# Reading a nanobody interface with a DUF4313 protein

The starting design is a 116-residue nanobody (VHH) that sits against a largely helical surface of a DUF4313 domain-containing protein from Eubacteriales.

Target sequence: MNQEEVVLCGSSAYTKKYYLNPDFQKIPQGIQDELKLMCVLYTEDVGGTLTLKFDEDGDLVFETAADEGDLLYDEIGSVLKMKQLQNTKQELLESLEMYYKVMHQLDA

Starting design: QLQLVESGGGLVQAGGSLRLSCTASGSTRVSGWFRQGPGKEREFVAVITLNDGKLYYVDSVKGRFTISRDNAKNTLYLQMNSLKSEDTAVYYCAAINLVNPKASYWGKGTRVTVSS

Folding the sequences together gives this model.
């Protein structure tokens, strides 16, 4: 089954803005709040941008980036902090994957 | 698949209560309730996370519905109080595979009808 990736949310240290895909505004407010806090705190800590997306299998992937010319961006540190975040929030992220797969009827 | 069995649905008057249950077998752990109302998209109702037991509710049911899980029986419950006509839907439970947490499963559902 081939699907394009679906953006869930993102944050940017450059614009200081958070984005939640409107298609997900029906998830519990507690989950929306945790997503916002998680993403904003990450980019405040490491800079750059963070985007969470569902891939073609319905798995949630983190994508980090820095603008060209951002010489202060610590690429190694950002990956370590991202993995730390994924581990700390593992159960929230698994719940979001379950939600997405159920909503799109993706079967394992 | 006979791994997820929902029960407890039925016809109830507005303001009433129902308790739904869902039992799973095998290497799955029940963790969530979803619903689909007539002519509507499937929507999130409530989730309890696998190990830390954190609870999430959609705003429309917060304060009225309570999700809980009996790990010994691998049974998930949804206590529904103060029912409204907009709660009319097929309710189904969802589970995560303990061996492969990326795999998710859901049942056939149990029908809840709230009459005014």
């Amino acid at each position: 089954m081939n699907q394009e990736e679906v953006v869930l949310c993102g944050s940017s240290a450059y614009t200081k803005k958070y984005y939640l895909n409107p298609d997900f505004q029906k998830i519990p407010q507690g989950i929306q709040d945790e997503l916002k806090l998680m993403c904003v705190l990450y980019t405040e800590d490491v800079g750059g941008t963070l985007t969470l997306k569902f891939d073609e299998d319905g798995d949630l992937v983190f994508e980090t980036a820095a603008d060209e010319g951002d010489l202060l961006y610590d690429e190694i540190g950002s990956v370590l902090k991202m993995k730390q975040l994924q581990n700390t929030k593992q159960e929230l992220l698994e719940s979001l994957e379950m939600y997405y797969k159920v909503m799109h009827q993706l079967d394992a | 698949q006979l791994q997820l069995v929902e029960s407890g649905g039925g016809l109830v008057q507005a303001g009433g209560s129902l308790r739904l249950s869902c039992t799973a077998s095998g290497s799955t752990r029940v963790s969530g309730w979803f619903r689909q109302g007539p002519g509507k998209e499937r929507e999130f109702v409530a989730v309890i996370t696998l190990n830390d037991g954190k609870l999430y509710y959609v705003d429309s049911v917060k304060g009225r519905f309570t999700i809980s899980r009996d790990n010994a029986k691998n049974t998930l419950y949804l206590q529904m109080n103060s029912l409204k006509s907009e709660d009319t839907a097929v309710y189904y439970c969802a589970a995560i595979n303990l061996v492969n947490p990326k795999a998710s499963y859901w049942g056939k559902g149990t029908r809840v009808t709230v009459s005014s």

Numbering is sequential along each chain and follows no antibody scheme. Binder Phe34, Ala94, Ile96 and Ser104 gather around target Met98, while binder Phe44 and Tyr56 cover target Pro28 and Ile31. Binder residues 49 to 52 hydrogen-bond to target Glu91, and binder Arg42 and Trp106 meet the helix end around target Val102.

All structures and binding effects here are predictions, with no experimental measurement behind them. Each trial makes one mutation in the parent, the best binder so far, which is replaced only when a variant outranks it.

## The binder's loops and the target's helical face

In trial 1, p.Arg29Ser is predicted to be strongly damaging. Binder Arg29 has no persistent target contact, yet the serine variant cannot be placed reliably on the target. The contacts do not explain this result.

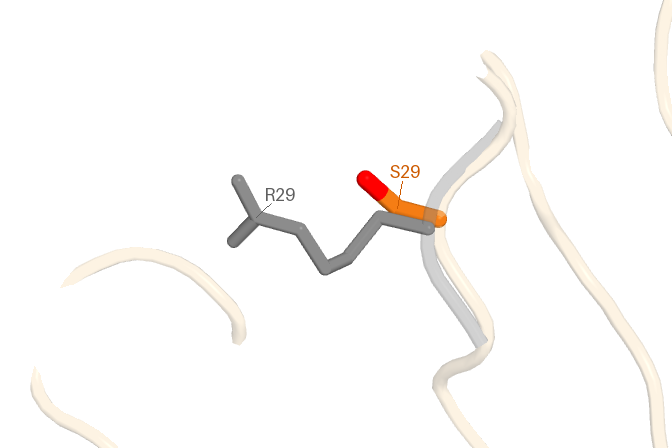
Close-up of p.Arg29Ser laid onto the parent's pose, with the old side chain gray and the new orange; target residues, blue in close-ups, are too distant to appear here. Each close-up shows one of several predicted models, with close polar atoms joined by dashes; the text follows the consensus of the predictions, so the two can differ.

In trial 2, p.Ser104Ala sends computed binding sharply up, and the variant becomes the parent. Serine touches target Met98, whereas alanine also meets target Lys101. Elsewhere, binder Asp52, Pro101 and Tyr105 gain contacts, and binder Leu50 loses a backbone hydrogen bond. A methyl group probably suits methionine and the hydrocarbon stem of lysine better than a hydroxyl that needs a polar partner.

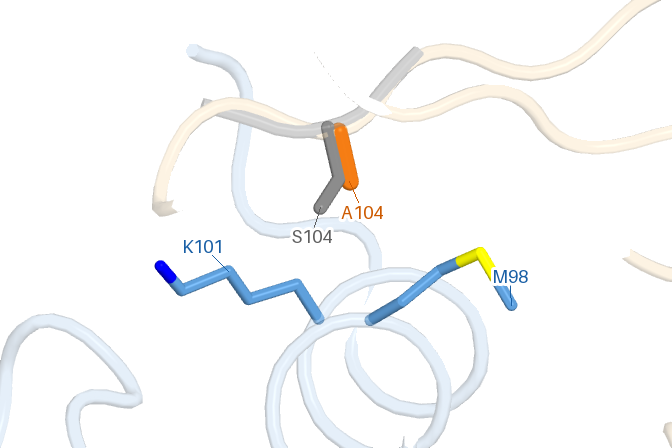
The p.Ser104Ala site with target Met98 and Lys101.

Trial 3, p.Tyr56Lys, is predicted to be severely damaging. Tyrosine lies across target Pro28, Gly30, Ile31, Glu34 and Leu92 and hydrogen-bonds to Glu34, while the lysine variant has no dependable pose. A positive charge near the glutamate apparently cannot replace a broad ring.

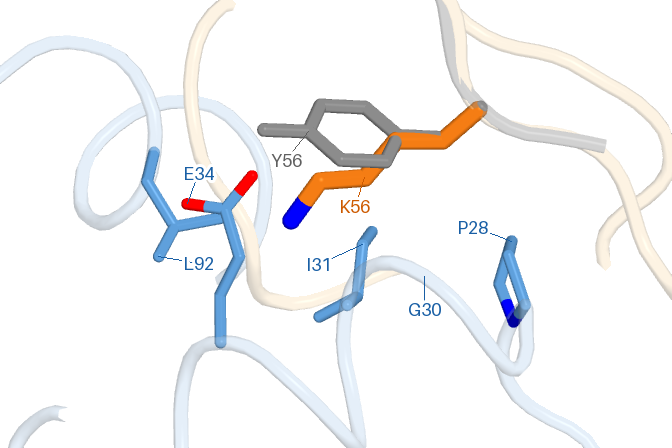
The p.Tyr56Lys variant laid onto the parent's pose, with target Pro28, Gly30, Ile31, Glu34 and Leu92.

## Around target Glu91 and the interface rim

With p.Asn51Gln in trial 4, computed binding goes down. The backbone hydrogen bond to target Glu91 survives, but the side chain's hydrogen bond and packing are lost. Glutamine's extra methylene probably carries the amide out of position.

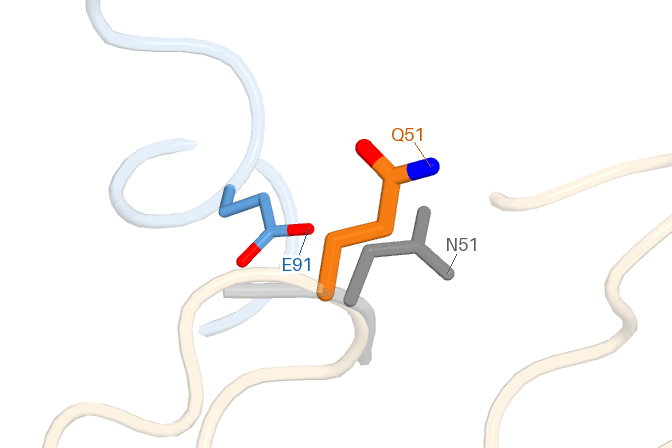
The p.Asn51Gln site beside target Glu91.

In trial 5, p.Gly53Leu lowers computed binding greatly. Glycine only grazes target Glu91, leucine finds no lasting contact, and neighboring binder Asn51 loses its backbone bond to that glutamate. The loop may need a backbone shape that glycine adopts more easily.

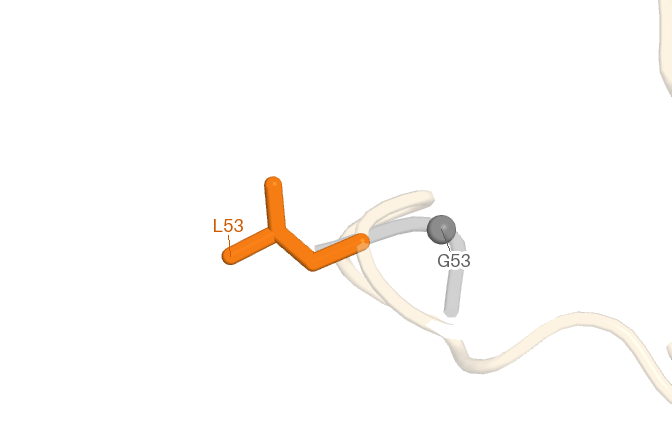
The p.Gly53Leu site, with no target residue near enough to draw.

Trial 6, p.Ala103Glu, is predicted to be tolerated, with essentially no change, and is not carried forward. Alanine brushes target Lys101 and Ala108. Glutamate merely brushes the lysine, forming no salt bridge despite the opposite charges.

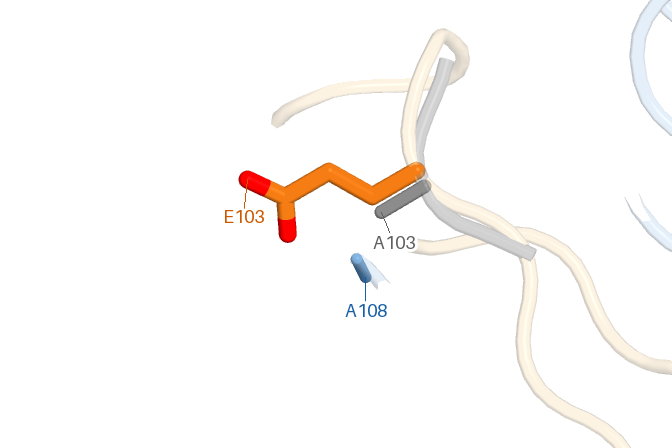
The p.Ala103Glu site with target Ala108.

Trial 7 introduces p.Asp52Arg, and computed binding falls. Arginine removes a negative charge next to target Glu91 while keeping the backbone bond and packing there, but binder Asn51 no longer rests against the glutamate. Disturbing the loop may cost more than relieving the repulsion gains.

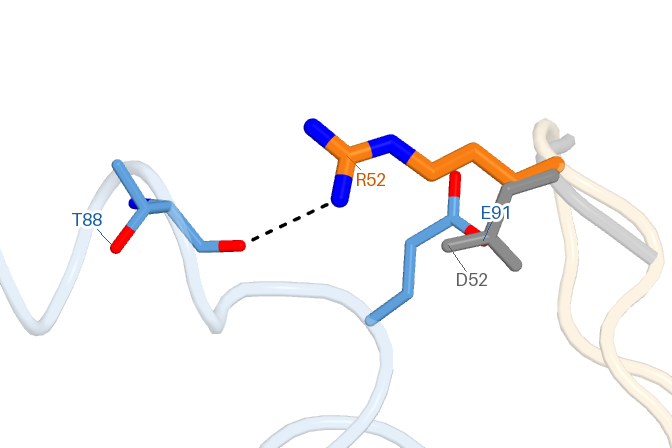
The p.Asp52Arg site with target Thr88 and Glu91.

## Along the target helix from Glu94 to Lys101

In trial 8, p.Gly32Met is predicted to be damaging. Glycine hardly reaches target Met98, whereas methionine contacts both it and target Tyr99. Binder Phe34 loses those same partners, suggesting that the new side chain displaces existing packing.

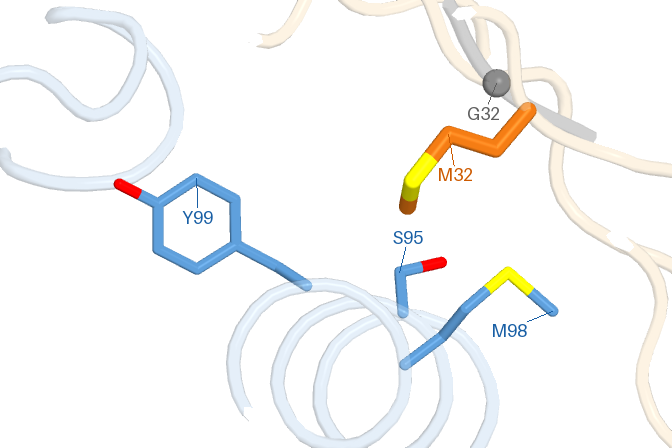
The p.Gly32Met site with target Ser95, Met98 and Tyr99.

With p.Ala103Trp in trial 9, computed binding drops steeply. Alanine's marginal contacts with target Lys101 and Ala108 give way to a complex that cannot be modelled with confidence. Since glutamate is tolerated here, the bulky, rigid ring is a plausible cause.

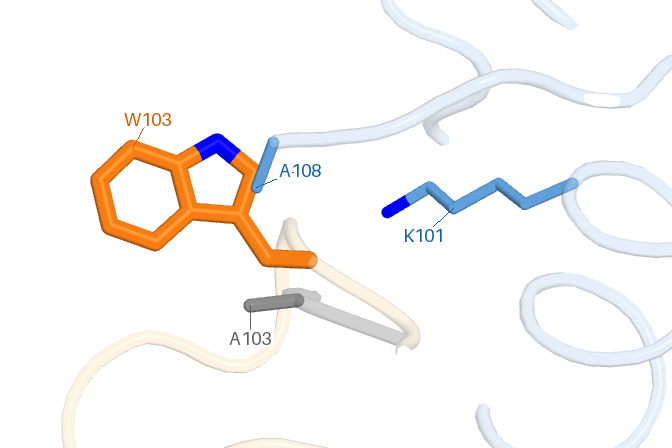
The p.Ala103Trp site with target Lys101 and Ala108.

Trial 10, p.Ala95Asp, is predicted to be highly damaging. Alanine only skims target Met98, and the aspartate variant has no reliable placement. A charge in this probably sheltered position may disturb the nanobody's own structure.

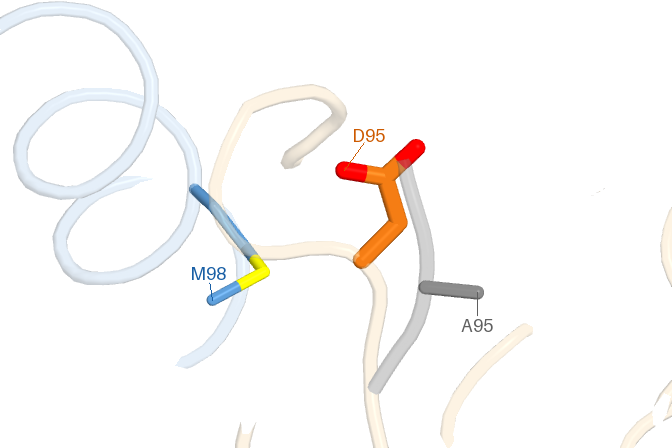
The p.Ala95Asp variant laid onto the parent's pose, with target Met98.

In trial 11, p.Lys102Asn brings computed binding far down. Both residues touch target Asp59 and bond through the backbone to target Lys101, but only lysine forms a salt bridge with target Glu97. Its reach and positive charge seem well matched to this acidic spot.

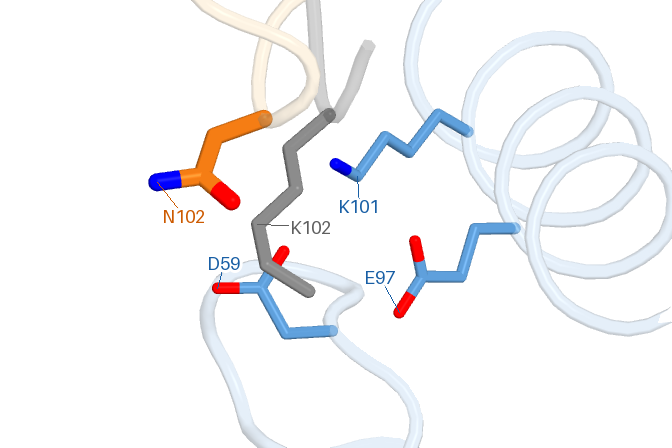
The p.Lys102Asn site with target Asp59, Glu97 and Lys101.

Trial 12, p.Pro101Thr, is predicted to be advantageous and joins p.Ser104Ala in the parent. Threonine keeps proline's contact with target Glu94 and adds a hydrogen bond, which proline cannot donate. That bond plausibly helps, as may new contacts from binder Ile96 to target Glu94 and binder Arg42 to target Gln105.

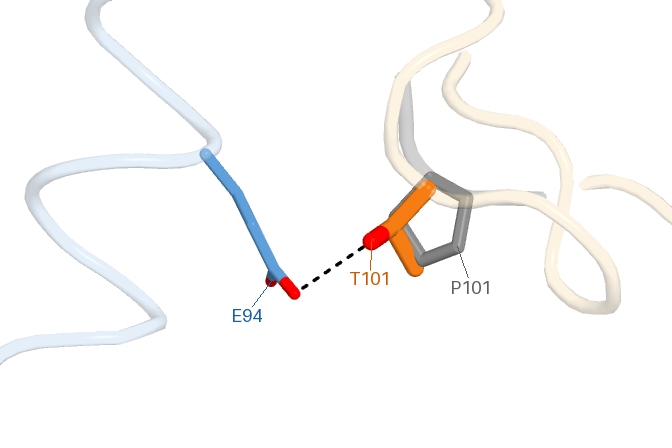
The p.Pro101Thr site beside target Glu94.

With p.Gly32Val in trial 13, computed binding goes down sharply. Valine presses on target Met98, which glycine scarcely reaches, but binder Ser31 and Phe34 lose that methionine. Binder Arg42 also loses its hydrogen bond to the backbone of target Val102. Together with trial 8, this suggests there is little room for a side chain.

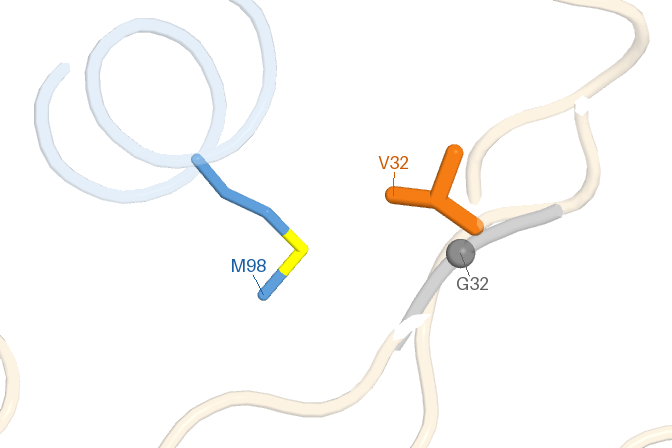
The p.Gly32Val site beside target Met98.

In trial 14, p.Val47Trp is predicted to be strongly damaging. Valine contacts target Met98, and tryptophan extends to target Ile31, Ser95 and Tyr99 as well. However, binder Phe34 loses target Met98, binder Phe44 loses target Ile31, and binder Asp52 loses its backbone bond to target Glu91. The large ring appears to gain contacts at the expense of the surrounding fit.

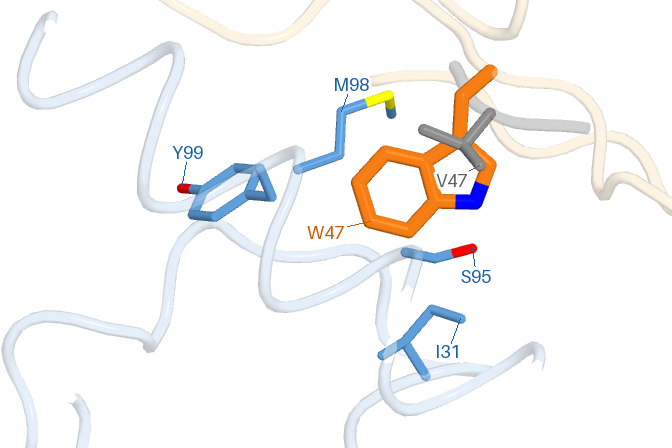
The p.Val47Trp site with target Ile31, Ser95, Met98 and Tyr99.

## From target Glu91 to the chain's end

Trial 15 introduces p.Asp52Gly, and computed binding falls steeply. The repulsion with target Glu91 disappears, but so do the backbone bond and nearly all contact. With arginine also ranking lower, aspartate may support a useful loop shape despite its charge.

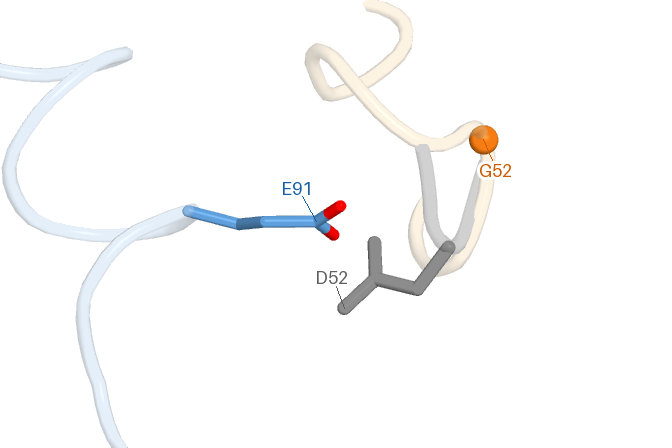
The p.Asp52Gly site beside target Glu91.

In trial 16, p.Ala104Gln is predicted to be severely damaging. Glutamine touches target Met98 and Lys101 as alanine does, while binder Ile96 loses target Glu94. Alanine outranks both serine and glutamine, which suggests a preference for a small, nonpolar side chain.

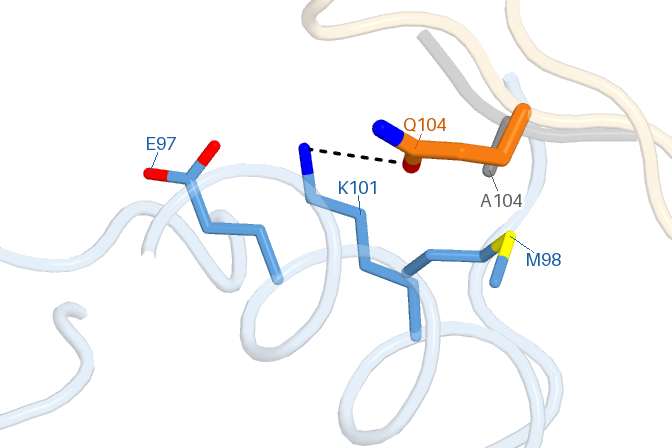
The p.Ala104Gln site with target Glu97, Met98 and Lys101.

With p.Tyr105Trp in trial 17, computed binding goes down. Either ring rests against target Ala108, so the larger one gains no partner. Binder Arg42 loses contact with target Gln105, perhaps reflecting a small shift at this edge.

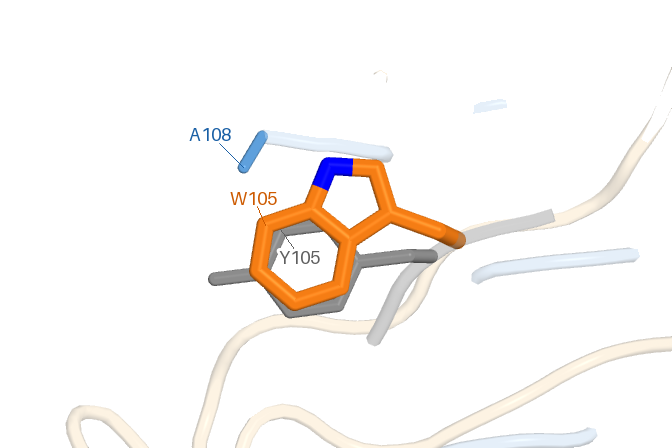
The p.Tyr105Trp site beside target Ala108.

## Around target Glu94 and Glu34

In trial 18, p.Arg29Ser is predicted to be advantageous and enters the parent. Arginine has no stable partner, whereas serine hydrogen-bonds to target Glu94, and binder Val30 settles against target Glu91, Glu94 and Ser95. These gains apparently outweigh contacts lost by binder Ser31, Phe34 and Phe44. The same mutation ranks far lower in trial 1, so its effect depends on the background. The parent now carries Ala104 and Thr101, and no variant separates their roles in this reversal.

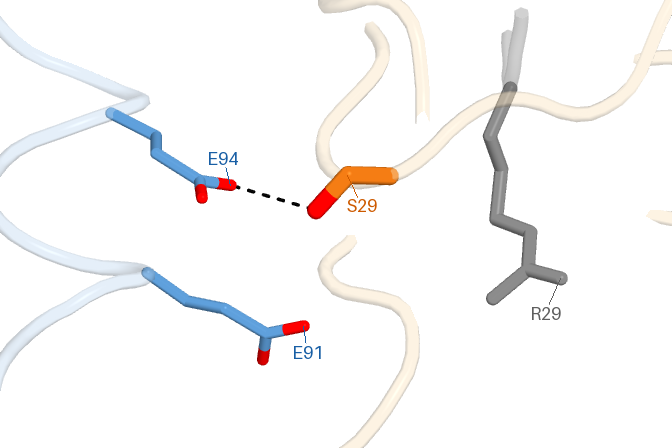
The p.Arg29Ser site with target Glu91 and Glu94, with the old binder laid onto the new pose.

In trial 19, p.Tyr56Met lowers computed binding greatly. Methionine retains target Gly30 and Ile31 but gives up target Pro28 and Glu34, including the hydrogen bond. As with lysine, a flexible chain seems unable to replace tyrosine's flat surface and hydroxyl.

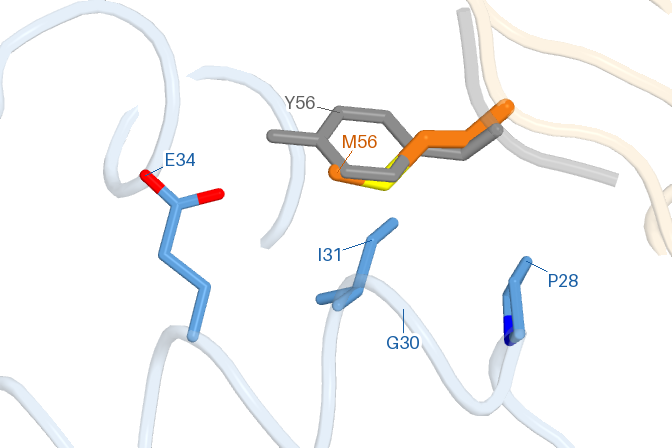
The p.Tyr56Met site with target Pro28, Gly30, Ile31 and Glu34.

## The whole interface

The best design is the trial 18 variant, carrying p.Arg29Ser, p.Pro101Thr and p.Ser104Ala. Its computed binding is far better than that of the start, and its interface is predicted with confidence.

Final design: QLQLVESGGGLVQAGGSLRLSCTASGSTSVSGWFRQGPGKEREFVAVITLNDGKLYYVDSVKGRFTISRDNAKNTLYLQMNSLKSEDTAVYYCAAINLVNTKAAYWGKGTRVTVSS

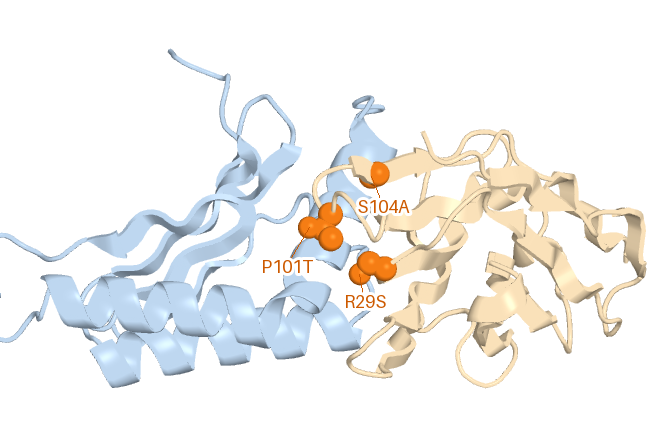
The whole final complex, with the target pale blue, the binder pale orange and side chains that differ from the start as orange spheres.

The predictions favor a binder that covers the target's hydrophobic surface around Met98, Tyr99 and Val102 without crowding it. Binder Val30, Phe34, Phe44, Val47, Ala94, Ile96 and Trp106 supply that cover, with glycine preferred at binder position 32 and a small, nonpolar alanine at 104. Binder position 56 favors tyrosine, whose ring and hydroxyl span target Pro28 to Glu34.

The target's acidic residues call for well-placed donors. Binder Ser29 and Thr101 are favored near target Glu94, although only Ser29 hydrogen-bonds to it in the final model. Lysine is preferred at binder position 102, near target Asp59, even though its salt bridge to target Glu97 is absent from that model. At target Glu91, the predictions favor keeping binder Asn51, Asp52 and Gly53, in a loop that grips mainly through its backbone.

The changes to avoid in the binder are tryptophan at 47, 103 or 105, added bulk at 32, 53 or 104, a negative charge at 95, and a flexible chain at 56. In these models, an extra contact or a complementary charge is worth judging together with what its neighbors lose.